Researcher: A helical tryptophan sits at the centre of this site on the target, peptide methionine sulfoxide reductase MsrA.

The target sequence is: MKKIIPLILAALMLPSALYAKEKKAVFAAGCFWCMEEIYEKLPGVSNVVSGYTGGDEKNPTYEQVSAGQTGHAEAVEITYDDEKIDLKTLLKYFWDSHDATNARGVAPDFGRHYRSELYYANAADQWTMEQSKIAHAKELGKKVATQIVPLKKFWKAEEYHQDYAKKNPNDPYIRNVSVPRANKALGK

The starting minibinder, 64 residues long, is: SDTKVVIEVDGRRYLPVYRENGELRVFEIGAENPELLVEVEDEELKVRLVRVAMEEIEEELARQ

This is the structural model for those sequences.
């Protein structure tokens, strides 16, 4: 008789739906090493994957994308806990990470595969992204070049790209481009 | 706080309701009873309606 009450309380206190707050967001803003470094440092972000999306080509390689041979952009897939950090906050760091008024890429990296782009998987995220862009354009007093498009498929980049900044702290690009860009976005 | 706009698509009227917590609910307004609101569950339709809403908002801002 006593064992029934604890089981009922445990079932009532820990519904799976309340702990299913893990969400994903996909952002493109130039070099994905830079973007990965920013987002992997945020409390509430559990994983960041560097990859390719926004084009139609299957199984893209770094060589193909970096040569401008595909419609893909370098992007990151961000896994986050919606109770600790929300999409509006992730978008704040997105806008602080780059000059979104440049349609040609994110300095020092230019080309369509370095474009500023946001990818939505549902209408609620689409609305949040669109409102965030409107607010950013108003704050700047300038047109924002960032495109907001449906997410199709996210293609994980080659394994050596994952955690590249962490693995290569002495790389000249990491020291001179990635770290300064991340510090600016993080307010350091 | 929340932006509210009535959207007309294909002769039907919709009310998107966006909350600060990031939730979006979309309701269809009854053609014969405007106080009747029926929630739209079709995600693809909601995406289309958001696009229409943003185009109208951007047009309004451009007139200012």
């Amino acid at each position: 008789m006593k064992k029934i009450i604890p089981l009922i309380l445990a079932a009532l206190m820990l519904p799976s739906a309340l702990y299913a707050k893990e969400k994903k967001a996909v952002f493109a803003a130039g070099c994905f090493w830079c973007m990965e470094e920013i987002y992997e440092k945020l409390p509430g972000v559990s994983n960041v994957v560097s990859g390719y999306t926004g084009g139609d080509e299957k199984n893209p390689t770094y060589e193909q994308v970096s040569a401008g041979q595909t419609g893909h952009a370098e992007a990151v897939e961000i896994t986050y806990d919606d109770e600790k950090i929300d999409l509006k906050t992730l978008l704040k760091y997105f806008w602080d990470s780059h000059d979104a008024t440049n349609a040609r890429g994110v300095a020092p990296d230019f080309g369509r595969h370095y474009r500023s782009e946001l990818y939505y998987a549902n209408a609620a995220d689409q609305w949040t992204m669109e409102q965030s862009k409107i607010a950013h354009a108003k704050e700047l007093g300038k047109k924002v070049a960032t495109q907001i498009v449906p997410l199709k498929k996210f293609w994980k980049a080659e394994e050596y790209h994952q955690d590249y900044a962490k693995k290569n702290p002495n790389d000249p690009y990491i020291r001179n481009v990635s770290v300064p860009r991340a510090n600016k976005a993080l307010g350091k | 706080s929340d932006t509210k706009v009535v959207i007309e698509v294909d002769g039907r009227r919709y009310l998107p309701v966006y909350r600060e917590n990031g939730e979006l609910r979309v309701f269809e307004i009854g053609a014969e009873n405007p106080e009747l609101l029926v929630e739209v569950e079709d995600e693809e339709l909601k995406v289309r309606l958001v696009r229409v809403a943003m185009e109208e908002i951007e047009e309004e801002l451009a007139r200012q």

How do they meet?

Modeller: The structures and binding effects are all computed, and would take experiments to confirm. That tryptophan is target Trp127. The binder surrounds it with Pro16, Tyr18 and Leu24 from its strands and Val50, Ala53 and Met54 from its helix. Hydrogen bonds link binder Tyr18 to target Thr128, binder Glu43 to the backbone of target Ala123, and the backbone of binder Val47 to target Gln126.

Researcher: Taking that design as the parent, what do Y18F, E20F, K46G and E58K do?

Modeller: They are predicted to diminish binding greatly, and no reliable arrangement of the complex emerges. Phe18 lacks the hydroxyl that bonds to target Thr128, and glycine may loosen the binder's helix, but neither effect is isolated.

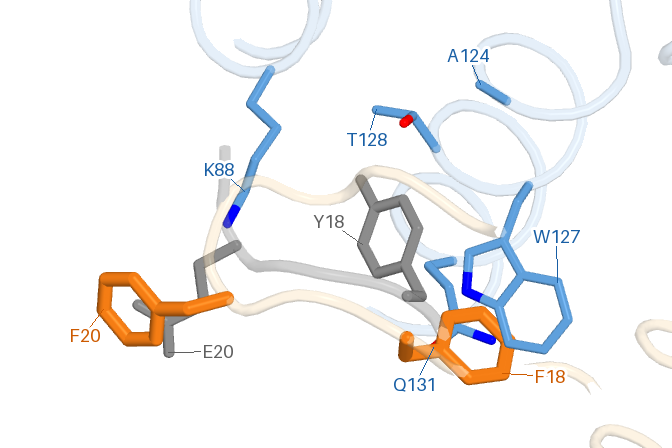
Y18F and E20F overlaid on the parent's pose, with old side chains gray, new ones orange, and target residues including Lys88, Trp127 and Thr128 blue. Each close-up shows one of several predicted models, with close polar atoms joined by dashes; a bond that most other predictions lack is treated as absent in the text.

Researcher: What about T3I, E43M, V50H and M54Y?

Modeller: The calculation strongly disfavors them and cannot place the binder with confidence. Methionine gives up the carboxylate that Glu43 offers to the backbone of target Ala123, while histidine may fit poorly where Val50 meets target Gln126 and Trp127.

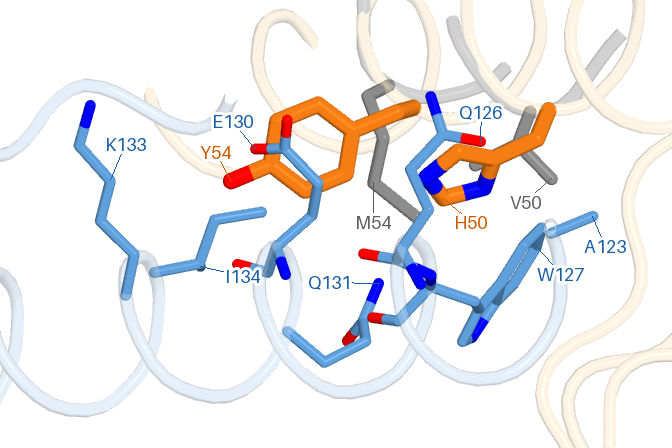
M54Y and V50H overlaid on the parent's pose, near target Gln126, Trp127 and Glu130.

Researcher: And Y18F, L24F, M54Q and E58Q?

Modeller: This set is predicted to destabilize the complex severely. The parent's Tyr18, Leu24 and Met54 all touch target Trp127, so its surroundings may be disrupted, though the new contacts are too uncertain to describe.

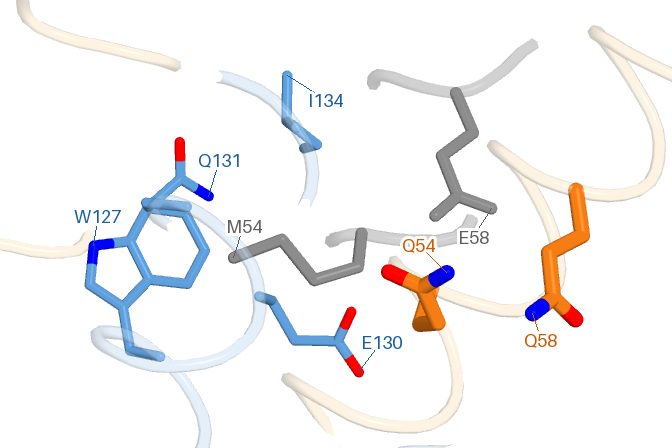
M54Q and E58Q with target Trp127, Glu130, Gln131 and Ile134.

Researcher: How does Y18F fare with V47M?

Modeller: The pair is predicted to be tolerated, with no real gain, so the parent stays. Phe18 keeps target Trp127 but loses Thr128. Met47 retains the backbone bond to target Gln126 and reaches Asn122. The binder shifts, and its Pro16, Leu24 and Ala53 leave the tryptophan. The contacts don't explain why those losses cost so little.

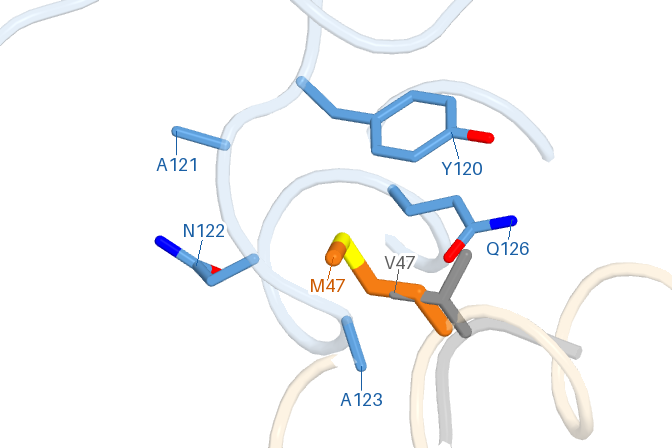
V47M with target Tyr120, Asn122, Ala123 and Gln126.

Researcher: What comes of L24V, A53L, M54Y and L61G?

Modeller: They are predicted to be very damaging, leaving no dependable binding geometry. Shrinking binder Leu24 while enlarging Ala53 and Met54 plausibly distorts the pocket for target Trp127, and glycine could fray the end of the binder's helix.

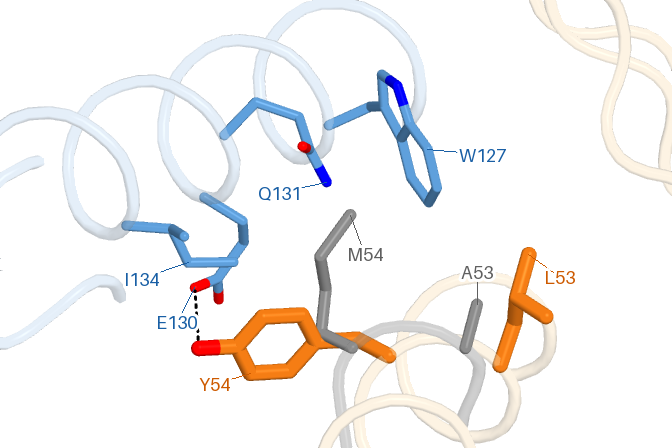
M54Y and A53L beside target Trp127, Glu130, Gln131 and Ile134.

Researcher: Suppose the helix takes E43M and M54N.

Modeller: That is predicted to diminish binding. Met43 lies against target Ala123 and Trp127 without the old hydrogen bond. Asn54 leaves the tryptophan, bonding to the backbone of target Glu130 and touching Ile134. As the binder moves, its Lys46 and Val47 meet the tryptophan while Pro16 and Tyr18 lose it, and the bond to target Thr128 goes. The new helix contacts apparently don't compensate.

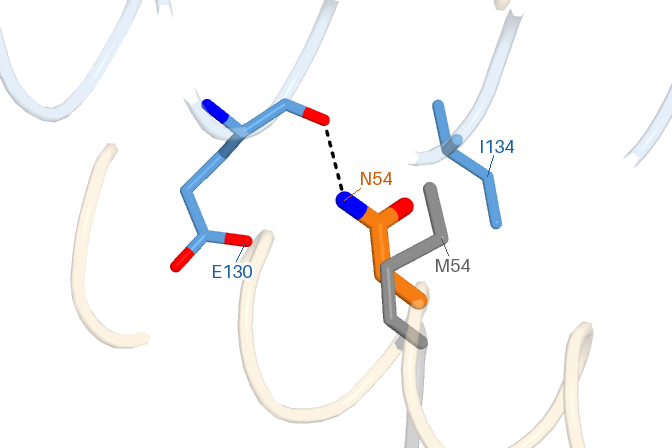
M54N near target Glu130 and Ile134, with the parent superimposed on the new pose.

Researcher: This round has Y18R, G22P, V47I and A53R. What happens?

Modeller: It is heavily disfavored by the calculation, with no trustworthy placement. Long, charged arginines replace two binder residues that rest on target Trp127, and proline may strain the binder's third strand. Any of these could contribute.

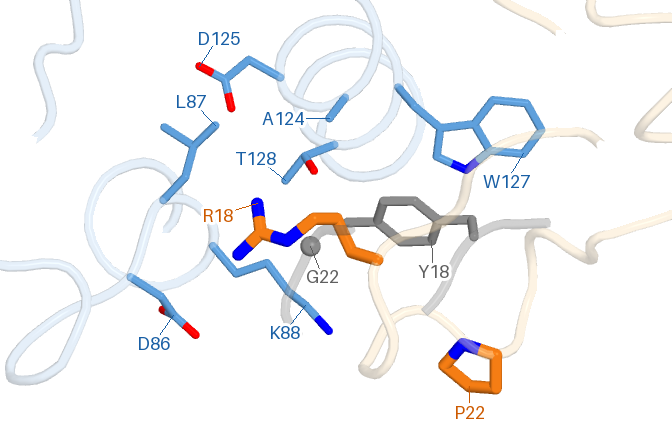
Y18R and G22P overlaid on the parent's pose, near target Lys88, Ala124, Trp127 and Thr128.

Researcher: And L24A, K46Q, V50E and A53R?

Modeller: They are predicted to destabilize the complex greatly, and the binder's position is unresolved. Alanine removes most of the side chain that covers target Ala123, Ala124 and Trp127. Glu50 and Arg53 also bring charges into a nonpolar patch, where shedding water is probably costly.

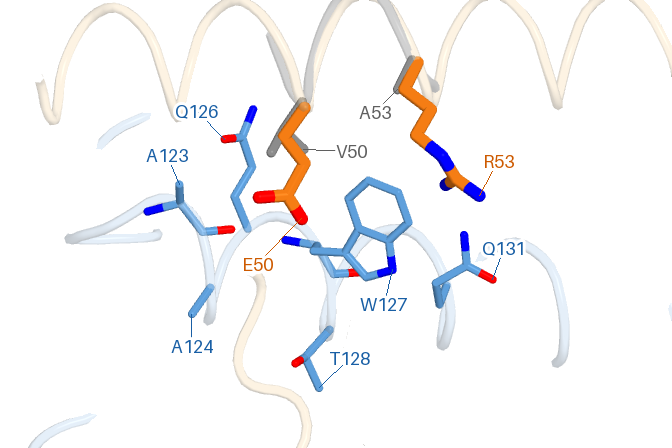
A53R and V50E overlaid on the parent's pose, beside target Gln126, Trp127 and Gln131.

Researcher: What do Y18V, E20D, I57Y and E58G give?

Modeller: Predicted binding is essentially unchanged, and the parent is kept. Val18 still touches target Trp127 but cannot bond to Thr128, while Asp20 and Tyr57 make no lasting contact and Gly58 only grazes target Ile134. Binder Leu61 gains the tryptophan and binder Ala62 gains target Ile134, which may offset the lost bond.

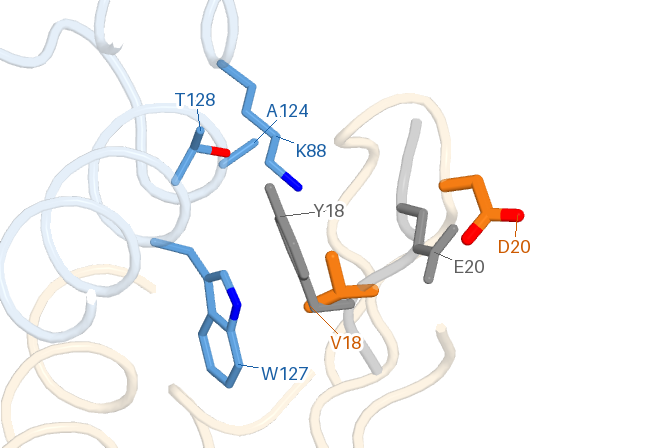
Y18V and E20D with target Lys88, Ala124, Trp127 and Thr128.

Researcher: What if Y18F comes with M54Q?

Modeller: The calculation disfavors that pair. Gln54 forms a hydrogen bond to target Gln131 but leaves Trp127, as do binder Pro16, Leu24 and Ala53. Phe18 again loses target Thr128. Since Y18F is tolerated alongside V47M, suspicion falls on the polar replacement at 54, though it is not tested alone.

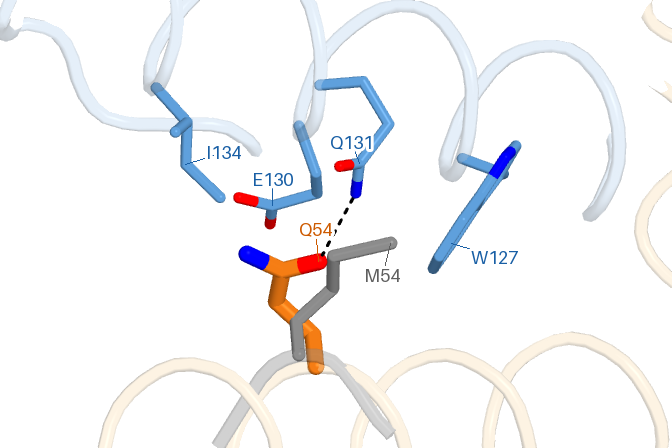
M54Q among target Trp127, Glu130, Gln131 and Ile134.

Researcher: How about L24F and E43D?

Modeller: Together they are predicted to be damaging. Both new side chains keep their predecessors' partners, and binder Met54 gains target Ile134. However, binder Pro16 loses target Trp127, and binder Tyr18 loses its packing and bond with target Thr128. A bulkier ring or a shorter acid may hold its own contacts at its neighbours' expense.

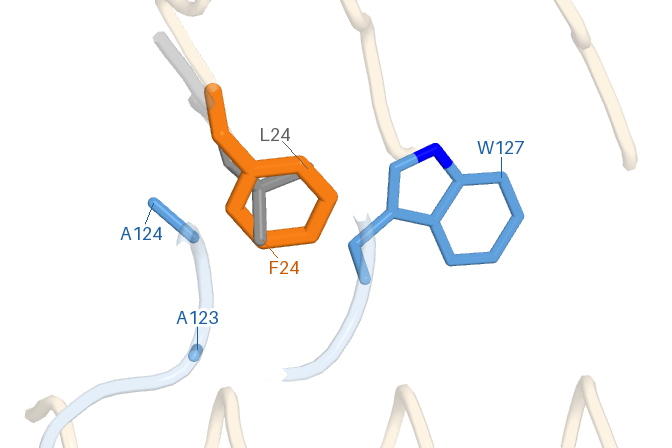
L24F against target Ala123, Ala124 and Trp127.

Researcher: And V47Y with V50A, a helical turn apart?

Modeller: These are predicted to diminish binding sharply, and no credible docking remains. Tyrosine may be too large for the space Val47 fills by target Tyr120, Ala123 and Gln126, while alanine offers less surface than Val50 to target Trp127.

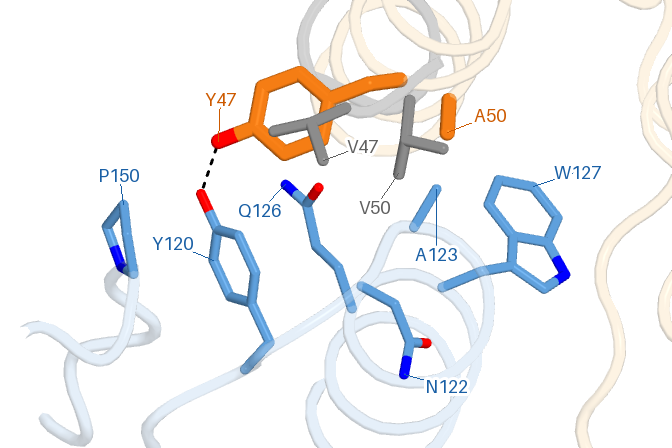
V47Y and V50A with target Tyr120, Ala123, Gln126 and Trp127.

Researcher: What is the result of P16Q, Y18F, L24Y and M54S?

Modeller: The combination is predicted to destabilize the complex. Phe18 stays on target Trp127, but binder positions 16, 24, 53 and 54 all come off it. Tyr24 keeps target Ala123 and Ala124, and little Ser54 reaches only target Glu130. Binder Val47 also loses its backbone bond. Uncovering the tryptophan is a likely part of the cost.

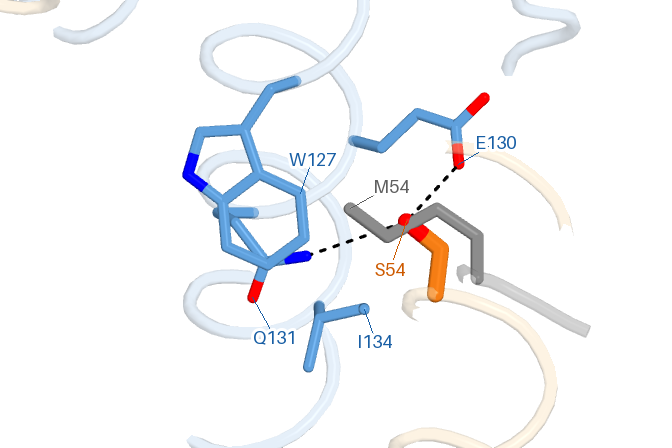
M54S beside target Trp127, Glu130, Gln131 and Ile134.

Researcher: How do A53V and L61F compare with the parent?

Modeller: They are disfavored by the calculation. Val53 touches target Trp127 as alanine does, Phe61 trades a faint contact with target Ile134 for packing against Lys138, and binder Arg51 gains a hydrogen bond to target Tyr120. These contacts don't account for the decline.

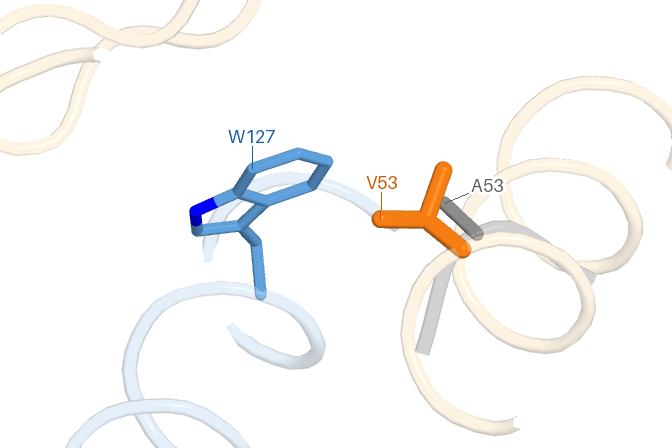
A53V at target Trp127, with the parent superimposed on the new pose.

Researcher: What about L24Y, V50R, I57W and E58I?

Modeller: That round is predicted to be severely damaging, with no clear binding mode. In the parent, Ile57 and Glu58 contribute little contact, whereas Leu24 and Val50 both meet target Trp127. Arginine in place of compact Val50 is one plausible cause.

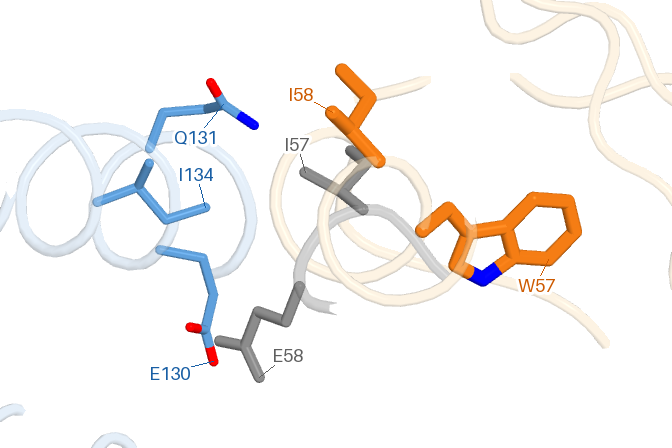
I57W and E58I near target Glu130, Gln131 and Ile134.

Researcher: And M54F with E56L?

Modeller: They are predicted to boost binding greatly, and this design becomes the parent. Phe54 keeps methionine's contacts with target Trp127, Glu130 and Gln131 and adds Ile134. The binder shifts, bringing its Leu61 against that isoleucine too. A broad, nonpolar ring seems to suit this stretch of target helix. Leu56 has no persistent target contact, but could act indirectly, since leucine favors helices, so the credit belongs to the pair.

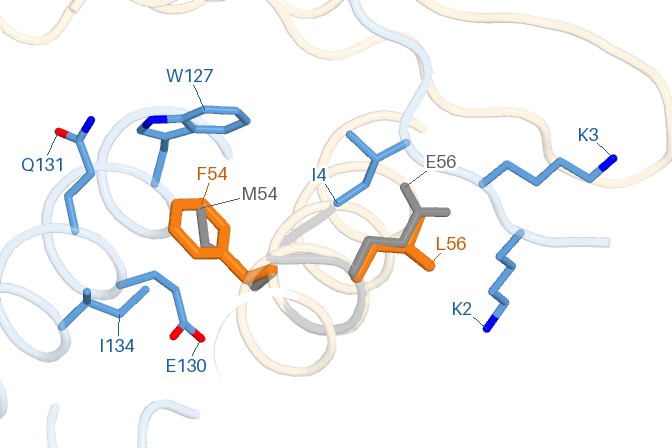
M54F and E56L with target Trp127, Glu130, Gln131 and Ile134, the earlier binder superimposed on the new pose.

Researcher: From that parent, what do L56E and I57M do?

Modeller: They are predicted to destabilize the complex, so neither is kept. Met57 engages target Ile134, which Ile57 only brushes, but the pose moves. Binder Leu61 loses that isoleucine, Phe54 loses target Gln131, and Ala53 loses target Trp127. Methionine may displace its neighbours, although restoring Glu56 could matter even without a target contact.

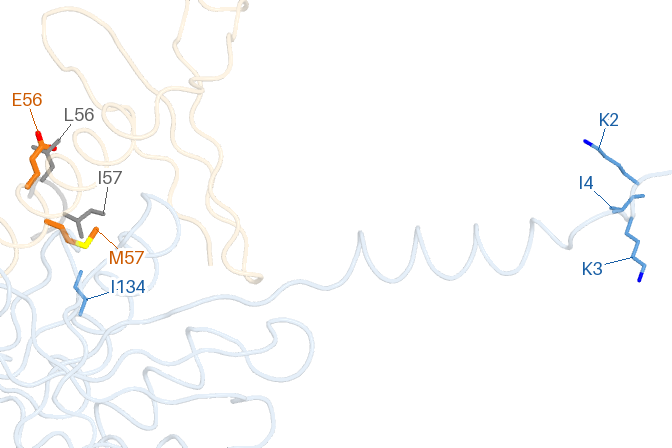
I57M and L56E with target Lys2, Lys3, Ile4 and Ile134.

Researcher: What about P16L, E20D, F27M and L56M on the same parent?

Modeller: These are predicted to be advantageous, and all four carry forward. Leu16 keeps proline's contact with target Trp127, and binder Val5 joins it as Ala53 withdraws. In the loop, the parent's Glu20 has a salt bridge to target Lys88, which gives way to a backbone hydrogen bond with Asp20. Met27 and Met56 make no consistent contact. Better strand packing around the tryptophan may explain the gain, but no replacement is isolated.

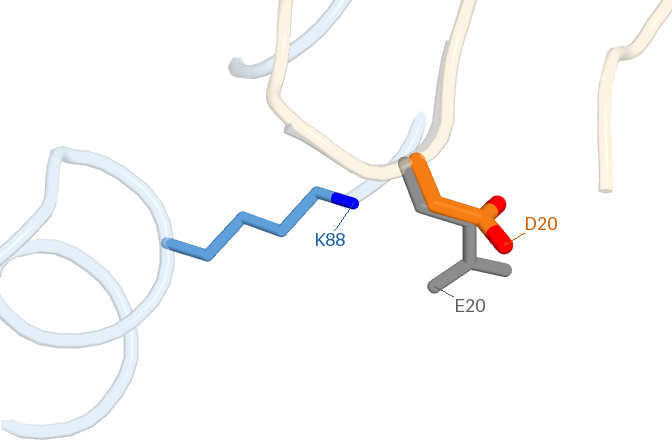
E20D beside target Lys88.

Researcher: Which design comes out best overall?

Modeller: That one, which the calculation favors over the start by a wide margin, with a confidently modelled interface. It carries P16L, E20D, F27M, M54F and E56M.

Its sequence is: SDTKVVIEVDGRRYLLVYRDNGELRVMEIGAENPELLVEVEDEELKVRLVRVAFEMIEEELARQ

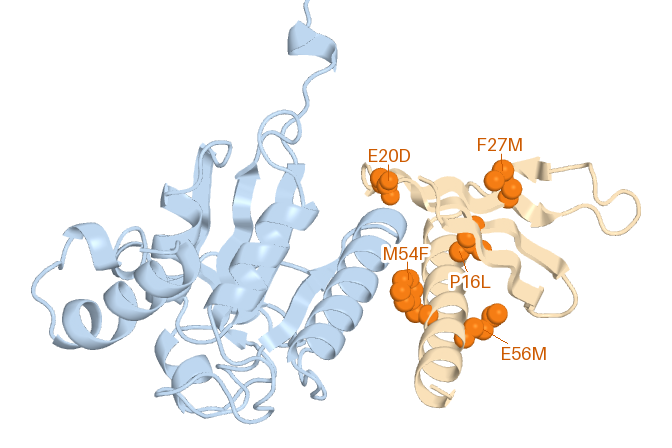
The whole final complex, with the target pale blue, the binder pale orange, and side chains that differ from the start as orange spheres.

Researcher: So what does this target want from a binder?

Modeller: The predictions favor a largely nonpolar pocket around target Trp127, built from binder Thr3, Val5, Leu16, Tyr18 and Leu24 on the strands and Val50 and Phe54 on the helix. Phe54 and Leu61 extend the packing to target Ile134. Around the rim, the favored design has Glu43 bonding to the backbone of target Ala123, Val47 resting on target Tyr120 and bonding through its backbone to Gln126, and Asp20 meeting target Lys88. Tyr18 bonds to target Thr128, although phenylalanine or valine there is tolerated in some combinations.

They disfavor designs with asparagine, glutamine or serine at binder position 54, charges at 50 or 53, or a smaller or aromatic residue at 24. Tyr54 appears only in strongly disfavored sets, so a ring alone may not suffice, and every set that replaces Val50 fares as poorly. Because the replacements always come in groups, these preferences for individual positions remain inferences.